Our target was a bacterial Mop domain-containing protein: MSHLPVSARNQLRGIVEDIRTEGLLAQVRLRVGNELITAVVTREAVEELGLAKGQPAIALIKSTEVLLARDGS

We started from this antibody Fv: VH: QVQLVESGPALVKPTQTLTLTCSFSGFGYLDMYMRISWIRQPPGKALEWLALIDWSDKKFYSSSLKTRLTISKDTSKSQVVLTMTNMDPVDTATYYCARLMILIDDGSLVPYLWGRGTLVTVSS VL: QPVLTQPPSASGTPGQRVTISCSGSSSNIGAYSVSWYQQVPGTAPKLLIYGNNIRRSGVPDRFSGSKSATSASLAISGLQSEDEADYYCAAQDSSLPYVTVFGGGTKLTVL

Backbone model:
Amino acid sequence: MSHLPVSARNQLRGIVEDIRTEGLLAQVRLRVGNELITAVVTREAVEELGLAKGQPAIALIKSTEVLLARDGS
Amino acid sequence: QVQLVESGPALVKPTQTLTLTCSFSGFGYLDMYMRISWIRQPPGKALEWLALIDWSDKKFYSSSLKTRLTISKDTSKSQVVLTMTNMDPVDTATYYCARLMILIDDGSLVPYLWGRGTLVTVSS
Amino acid sequence: QPVLTQPPSASGTPGQRVTISCSGSSSNIGAYSVSWYQQVPGTAPKLLIYGNNIRRSGVPDRFSGSKSATSASLAISGLQSEDEADYYCAAQDSSLPYVTVFGGGTKLTVL
């Protein structure tokens, strides 16, 4: 899977660890290395993507939505 | 906009081989887990499932038509191809390709986006 | 053979509520959720309901689905003339892995 041709510049490849649903929404947790990324999307979007636990997926994050903080340690 | 388009329409003679192409576009980054089925409908009759191919090249066929069907994909062209051998006038139908989704709750495969269909006529 | 059974026709007048039944078996409707399709003559089927009772985005709330045991039902309230179409139920079947089994279809006439 190569770099996707979309406007989101942060493309984080991982494995789906968990999918939880509530009504029309789904929370997808994506394991990226040692980190866990949480996405909240429509249930229908997850189903159309065919995502399931253990499957690879890509988190797409616009650079303008990334926040930085100094590590206090 | 996401869309599926079947090749054709087609006129074939009995015993000939039908080849149909389903071209898909507008999916962008969404095709990691693509699943496509072919479904046909004789004029004035019910829908009949034919075959399925998924992104990992797993293939499934109607048991009654299995010996006549081959499904394949060409990801470089964004296409799925159905081949059906030994065509007969009873195979005259509108042929659809459809993209499937998988339901979270029970794993059901559901055709949710259909091509416009293509008429295949088999006559001498 | 294993076939989801629908009445071949149904009818109603504008404003009425009409139901369309779909009978199956323990291997299909008893095990898997039901989907419903609307097909206006000359056009491709359109997914209305999936997961037994979930409306596809853009489908009016006057369409609803339900399931009990091995039977399912599509209800259309406030019937309108544009609802005149063929309606199909569909499900998977545990004896036919990955196959979508369709009902025979119901022609709905709006009188």

The site centred on an acidic helix running from R43 to L49, with the following loop and the strand residues T21, Q55 and P56 alongside. Antibody residues carry a VH or VL label and are numbered sequentially along each chain; unlabelled residues are the target's. Every structure and outcome you will meet was computed, and none was measured at the bench.

We began with VH D105N + VH Y112N + VL I54L. The aspartate had formed a salt bridge with R43, the tyrosine rested against E48, and the isoleucine grazed R43. Engagement was predicted to be impaired relative to the start. No reliable pose emerged, but losing a charge pair and a ring could both have hurt.

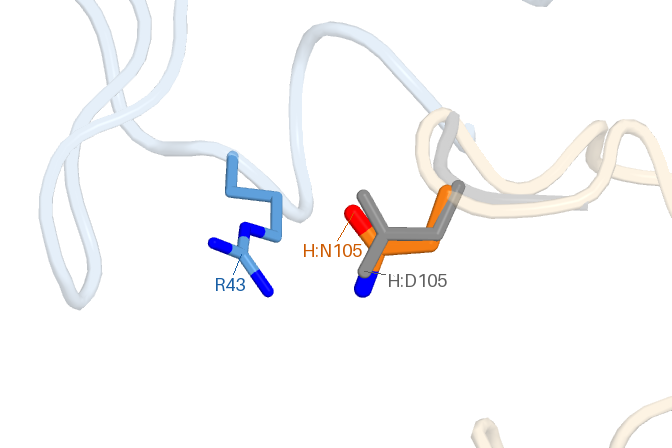
VH D105N near R43, with old side chains gray, new ones orange and target residues blue throughout the close-ups. Here and below, any dashes link polar atoms that lie close in one sampled model; the text goes by what most predictions agree on, which may be fewer bonds.

Next came VH Y112R + VL Y50E, replacing the tyrosine on E48 and another that hydrogen-bonded to E44. According to the prediction, this variant bound far worse than the incumbent, our best design so far. Its placement was uncertain, though a glutamate beside E44 would invite repulsion.

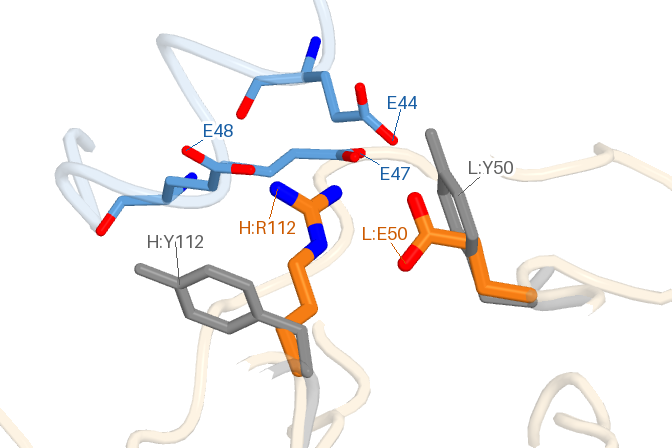
VL Y50E + VH Y112R laid onto the earlier pose, near E44, E47 and E48.

In VH Y33L + VH M101H, the tyrosine had touched L51, Q55 and P56 and hydrogen-bonded to the P56 backbone, while the methionine lay along E47 and E48. The computed result was a large loss of binding. Without a dependable structure, I could blame neither mutation alone.

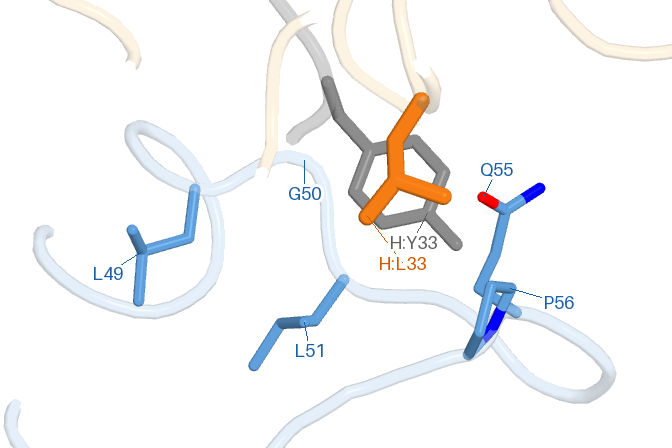
VH Y33L beside L51, Q55 and P56.

VH M32L + VH Y33D + VH Y112W changed a methionine touching M1 and P56, along with the tyrosines on P56 and E48. Predicted affinity decreased sharply. The complex could not be modelled convincingly, but aspartate seemed a poor match for the greasy surface of L51 and P56.

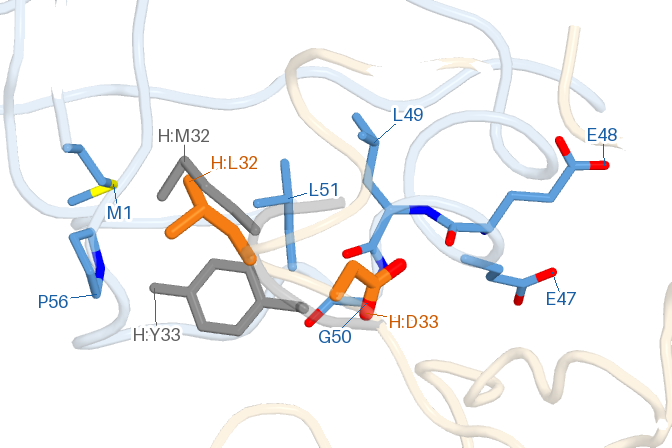
VH Y33D + VH M32L laid onto the earlier pose, near M1, L51 and P56.

VL Y50V + VL R56F replaced the tyrosine on E44 and an arginine that salt-bridged both E44 and E48. The pair likely disfavored complex formation, and strongly. No clear pose remained; presumably the glutamates missed their positive partner.

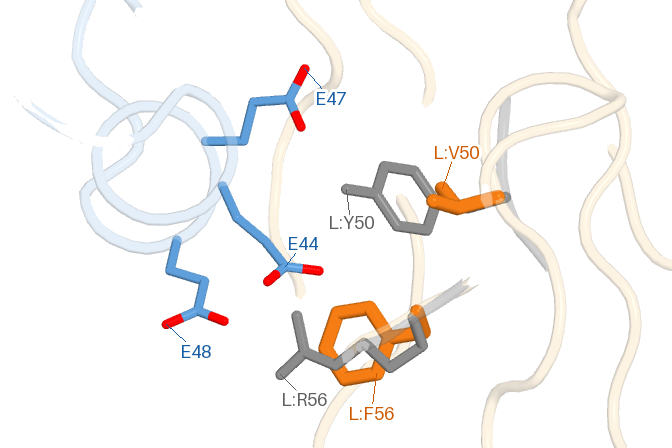
VL R56F + VL Y50V laid onto the earlier pose, near E44 and E48.

Then came VH I102L + VL I54R. The first isoleucine made a backbone-to-backbone hydrogen bond with E47, and the second just reached R43. Predicted engagement was enhanced, and this became the incumbent. The leucine kept the bond and added contact with G50, while the arginine salt-bridged E47 despite the like charge of R43 nearby. Either could have supplied the gain.

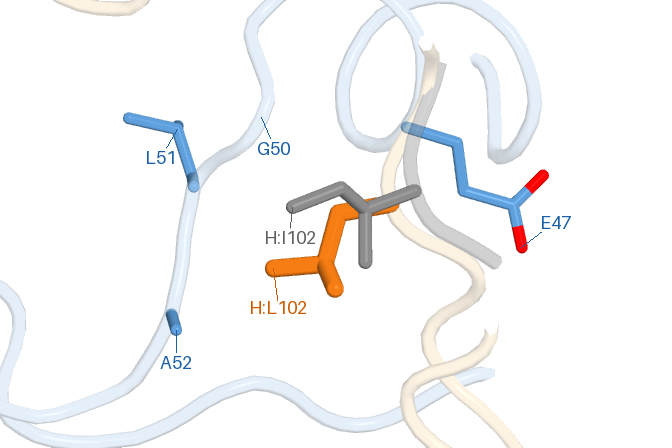
VH I102L beside E47 and G50.

VH L30E + VL Y50H altered a leucine against L49 and the tyrosine on E44. By the prediction, it bound much like the incumbent, which stayed. Both new side chains only brushed the target, suggesting that neither original contact was essential.

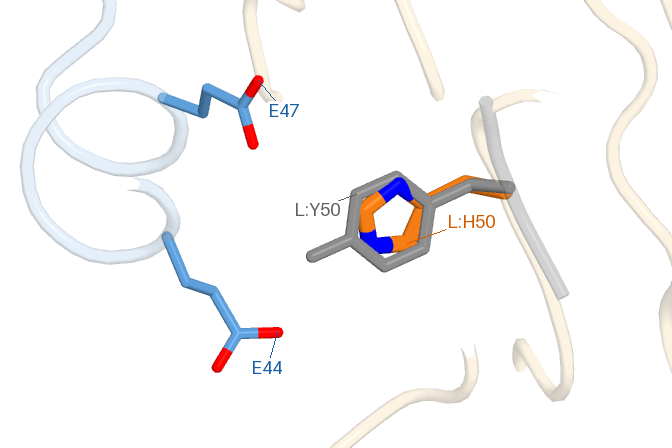
VL Y50H near E44 and E47.

In VH R35N + VH R99Y + VH I104S, the first arginine had skimmed G50 and Q55, and the second E48. The isoleucine nestled among I19, T21, V46 and E47, its backbone hydrogen-bonded to E47. Modelled binding suffered a large loss. No pose was trustworthy, but serine probably left that largely nonpolar patch uncovered.

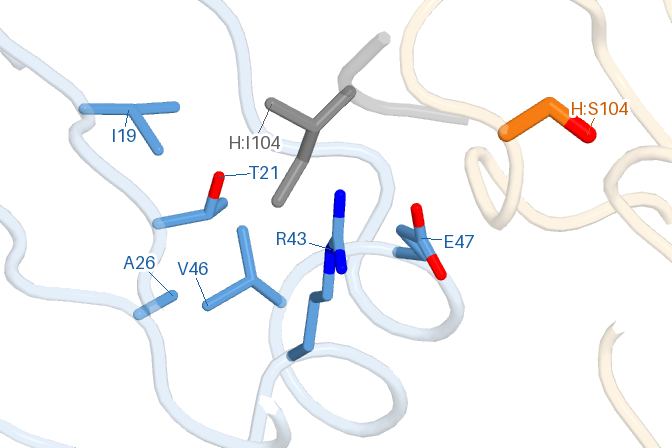
VH I104S laid onto the earlier pose, among I19, T21, V46 and E47.

VH M32I + VH I104F + VH Y112N changed that same isoleucine, the methionine now touching I58, and the tyrosine on E48. Computed affinity dropped steeply, with no settled pose. Phenylalanine may have been too bulky, although VH Y112N had appeared in a weaker variant before.

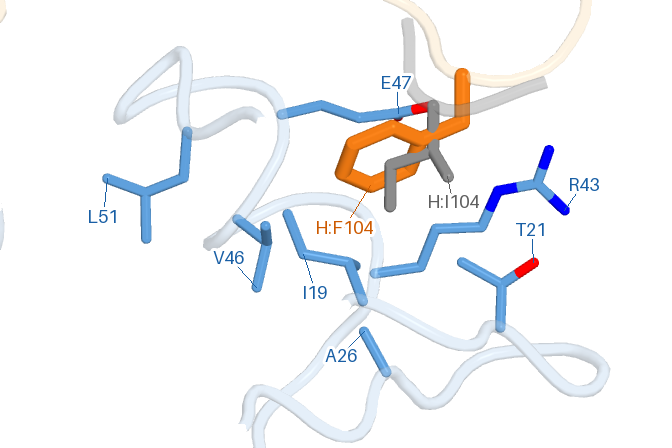
VH I104F among I19, T21, V46 and E47.

VH Y33W + VL R56K exchanged the ring on L51 and P56 and the arginine bridging E44 and E48. This likely left complex formation about unaffected, and the incumbent stood. Tryptophan lost the hydrogen bond to P56 but kept the packing and reached A57; lysine kept both bridges. Preserving ring and charge apparently sufficed.

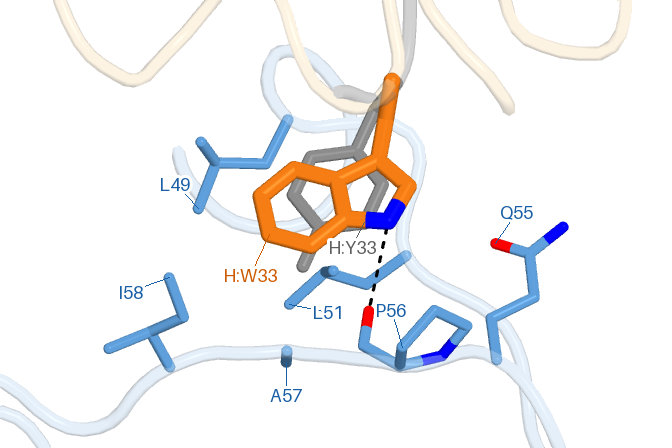
VH Y33W beside L51, P56 and A57.

VH Y33F + VH I104K + VL Y50T involved the ring on P56, the isoleucine against I19 and V46, and the tyrosine on E44. Engagement was expected to be impaired. Phenylalanine still covered P56, without the hydrogen bond, and threonine fell out of contact. Lysine hydrogen-bonded to the L51 backbone but gave up I19, perhaps a poor trade in nonpolar surroundings.

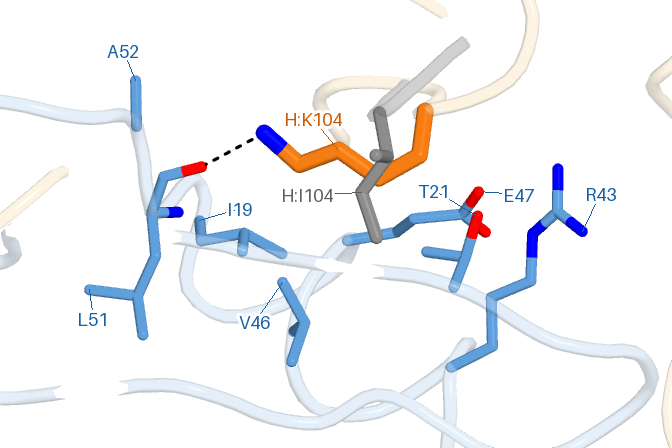
VH I104K near I19, V46 and L51.

In VH Y29I + VH I104V + VH Y112F, the first tyrosine had by then no lasting contact, the isoleucine sat in its patch, and the second tyrosine lay on E48. Predicted binding was about level with the incumbent, which we kept. The new isoleucine found L4, valine held I19 and T21 but lost V46, and phenylalanine stayed on E48, so the hydroxyl there seemed dispensable.

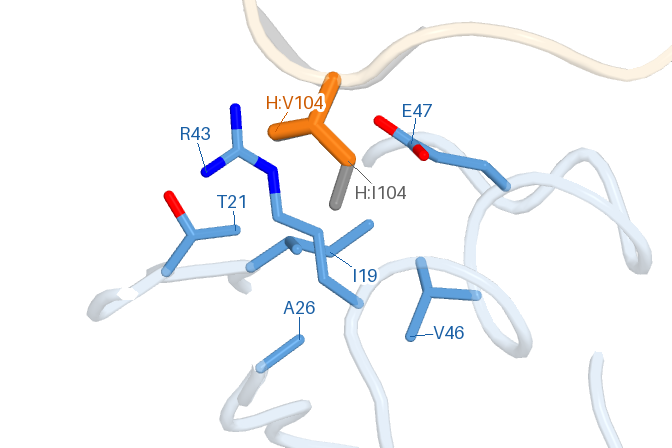
VH I104V among I19, T21, V46 and E47.

VH W55H + VH Y112F + VL Y32L replaced a tryptophan leaning on the target's Q55, the tyrosine on E48, and a tyrosine without stable contact. The modelled result was an improvement, giving us a new incumbent. Histidine hydrogen-bonded to Q55, phenylalanine kept E48, and leucine stayed clear. A polar partner for glutamine plausibly helped, though it was never tested alone, and VH Y33 meanwhile lost L51 and its bond to P56.

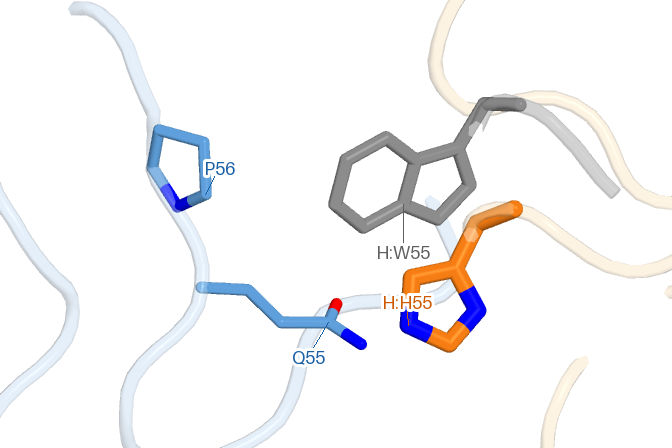
VH W55H beside the target's Q55 and P56.

VH Y33D + VH L103Y + VL R56L changed the ring on P56, a leucine grazing E47, and the arginine bridging E44 and E48. Predicted affinity decreased. Aspartate left P56, the new tyrosine only skimmed R43 and E47, and the new leucine touched E44 without any charge pairing. VL R54 also lost E47, so vanished salt bridges probably contributed.

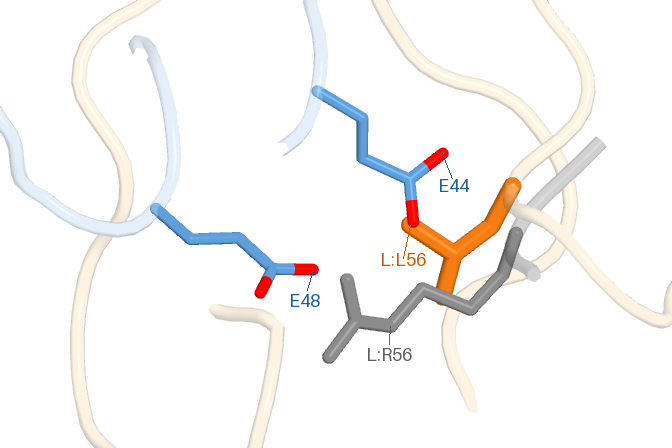
VL R56L near E44 and E48.

In VH L102A + VL R54T + VL S57Q, the leucine had covered G50, the arginine paired with E47, and the serine hydrogen-bonded to E44. These mutations likely disfavored complex formation. Alanine kept the backbone bond but lost G50, threonine disengaged, and glutamine scarcely met E44. Each surrendered something, so the cost may have been shared.

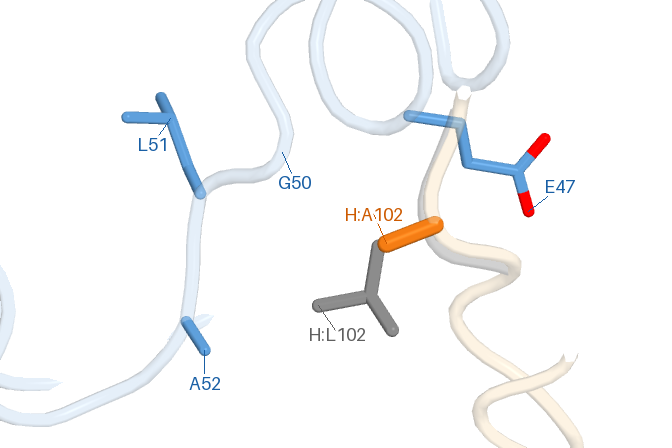
VH L102A beside E47 and G50.

VH D31F + VL S57D replaced an aspartate with no persistent contact and that serine on E44. Engagement was predicted to be severely impaired. The pose was unresolved, but an acid facing E44 would be expected to repel it.

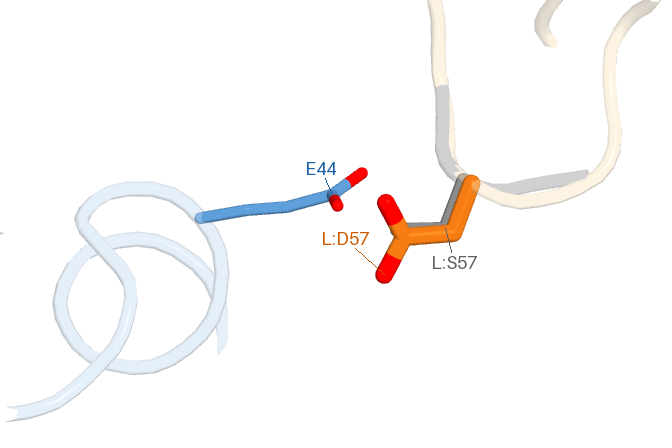
VL S57D laid onto the earlier pose, near E44.

VL R54W + VL R56E + VL S57T altered the arginine on E47, the arginine on E44 and E48, and the serine on E44. According to the prediction, it bound far worse than the incumbent. There was no credible pose, but removing positive charge and adding negative charge probably clashed with the acidic helix.

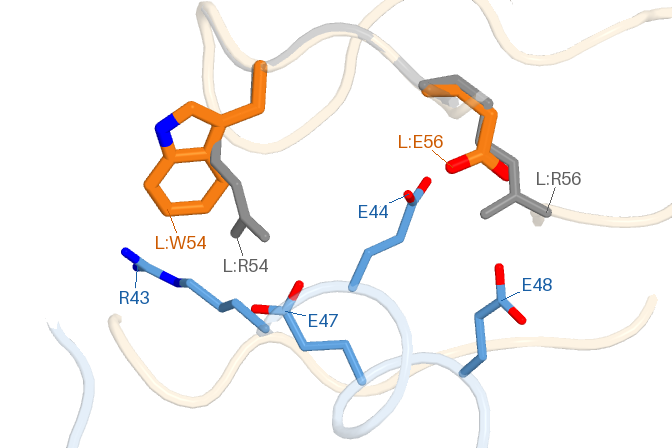
VL R54W + VL R56E laid onto the earlier pose, near R43, E44, E47 and E48.

In VH L30Q + VL Y50I + VL Y98G, the leucine had brushed L49, the first tyrosine rested on E44, and the second had no consistent contact. The computed result was improved binding, and this became the incumbent. Glutamine still brushed L49, isoleucine grazed E47, and glycine stayed out of contact. The contacts did not explain the gain.

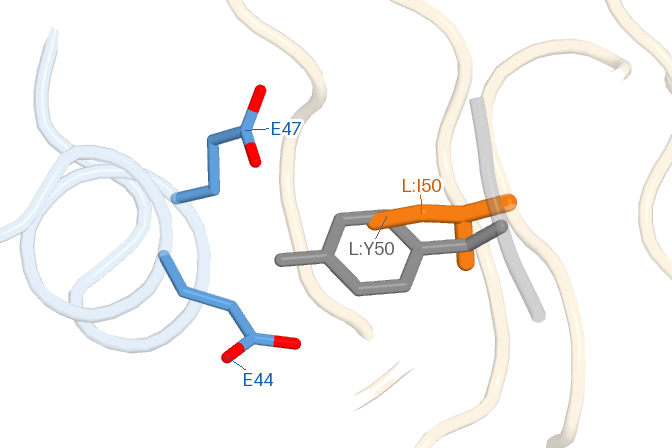
VL Y50I near E44 and E47.

That variant was the best overall, predicted to bind far better than the start, with moderate confidence in its interface: VH: QVQLVESGPALVKPTQTLTLTCSFSGFGYQDMYMRISWIRQPPGKALEWLALIDHSDKKFYSSSLKTRLTISKDTSKSQVVLTMTNMDPVDTATYYCARLMLLIDDGSLVPFLWGRGTLVTVSS VL: QPVLTQPPSASGTPGQRVTISCSGSSSNIGALSVSWYQQVPGTAPKLLIIGNNRRRSGVPDRFSGSKSATSASLAISGLQSEDEADYYCAAQDSSLPGVTVFGGGTKLTVL

It carried VH L30Q + VH W55H + VH I102L + VH Y112F and VL Y32L + VL Y50I + VL I54R + VL Y98G.

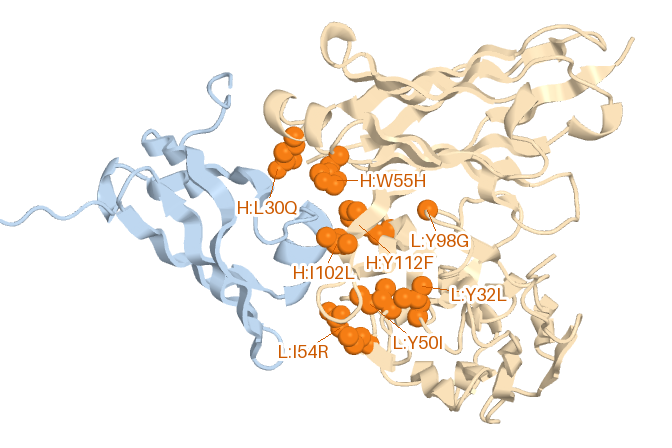
The whole final complex, target pale blue and antibody pale orange, with side chains that differ from the start as orange spheres.

So what did this target want? Remembering that mutations always came in groups, the predictions favored positive charge against the acidic helix: arginine at VL 54 for E47, and arginine or lysine at VL 56 for E44 and E48. Serine at VL 57 hydrogen-bonded to E44, and aspartate at VH 105 answered R43.

They also favored VH CDR3 gripping E47 through its backbone, with methionine at VH 101, leucine at VH 102 over G50, and isoleucine or valine at VH 104 beside T21. Tyrosine or phenylalanine suited VH 112 on E48, tyrosine or tryptophan suited VH 33 on P56, and histidine at VH 55 partnered Q55. VL 50 did not need its ring.

The predictions argued against acids near E44, against stripping charge from VL 56 or the rings from VH 33 and VH 112, and against polar or bulky residues at VH 104.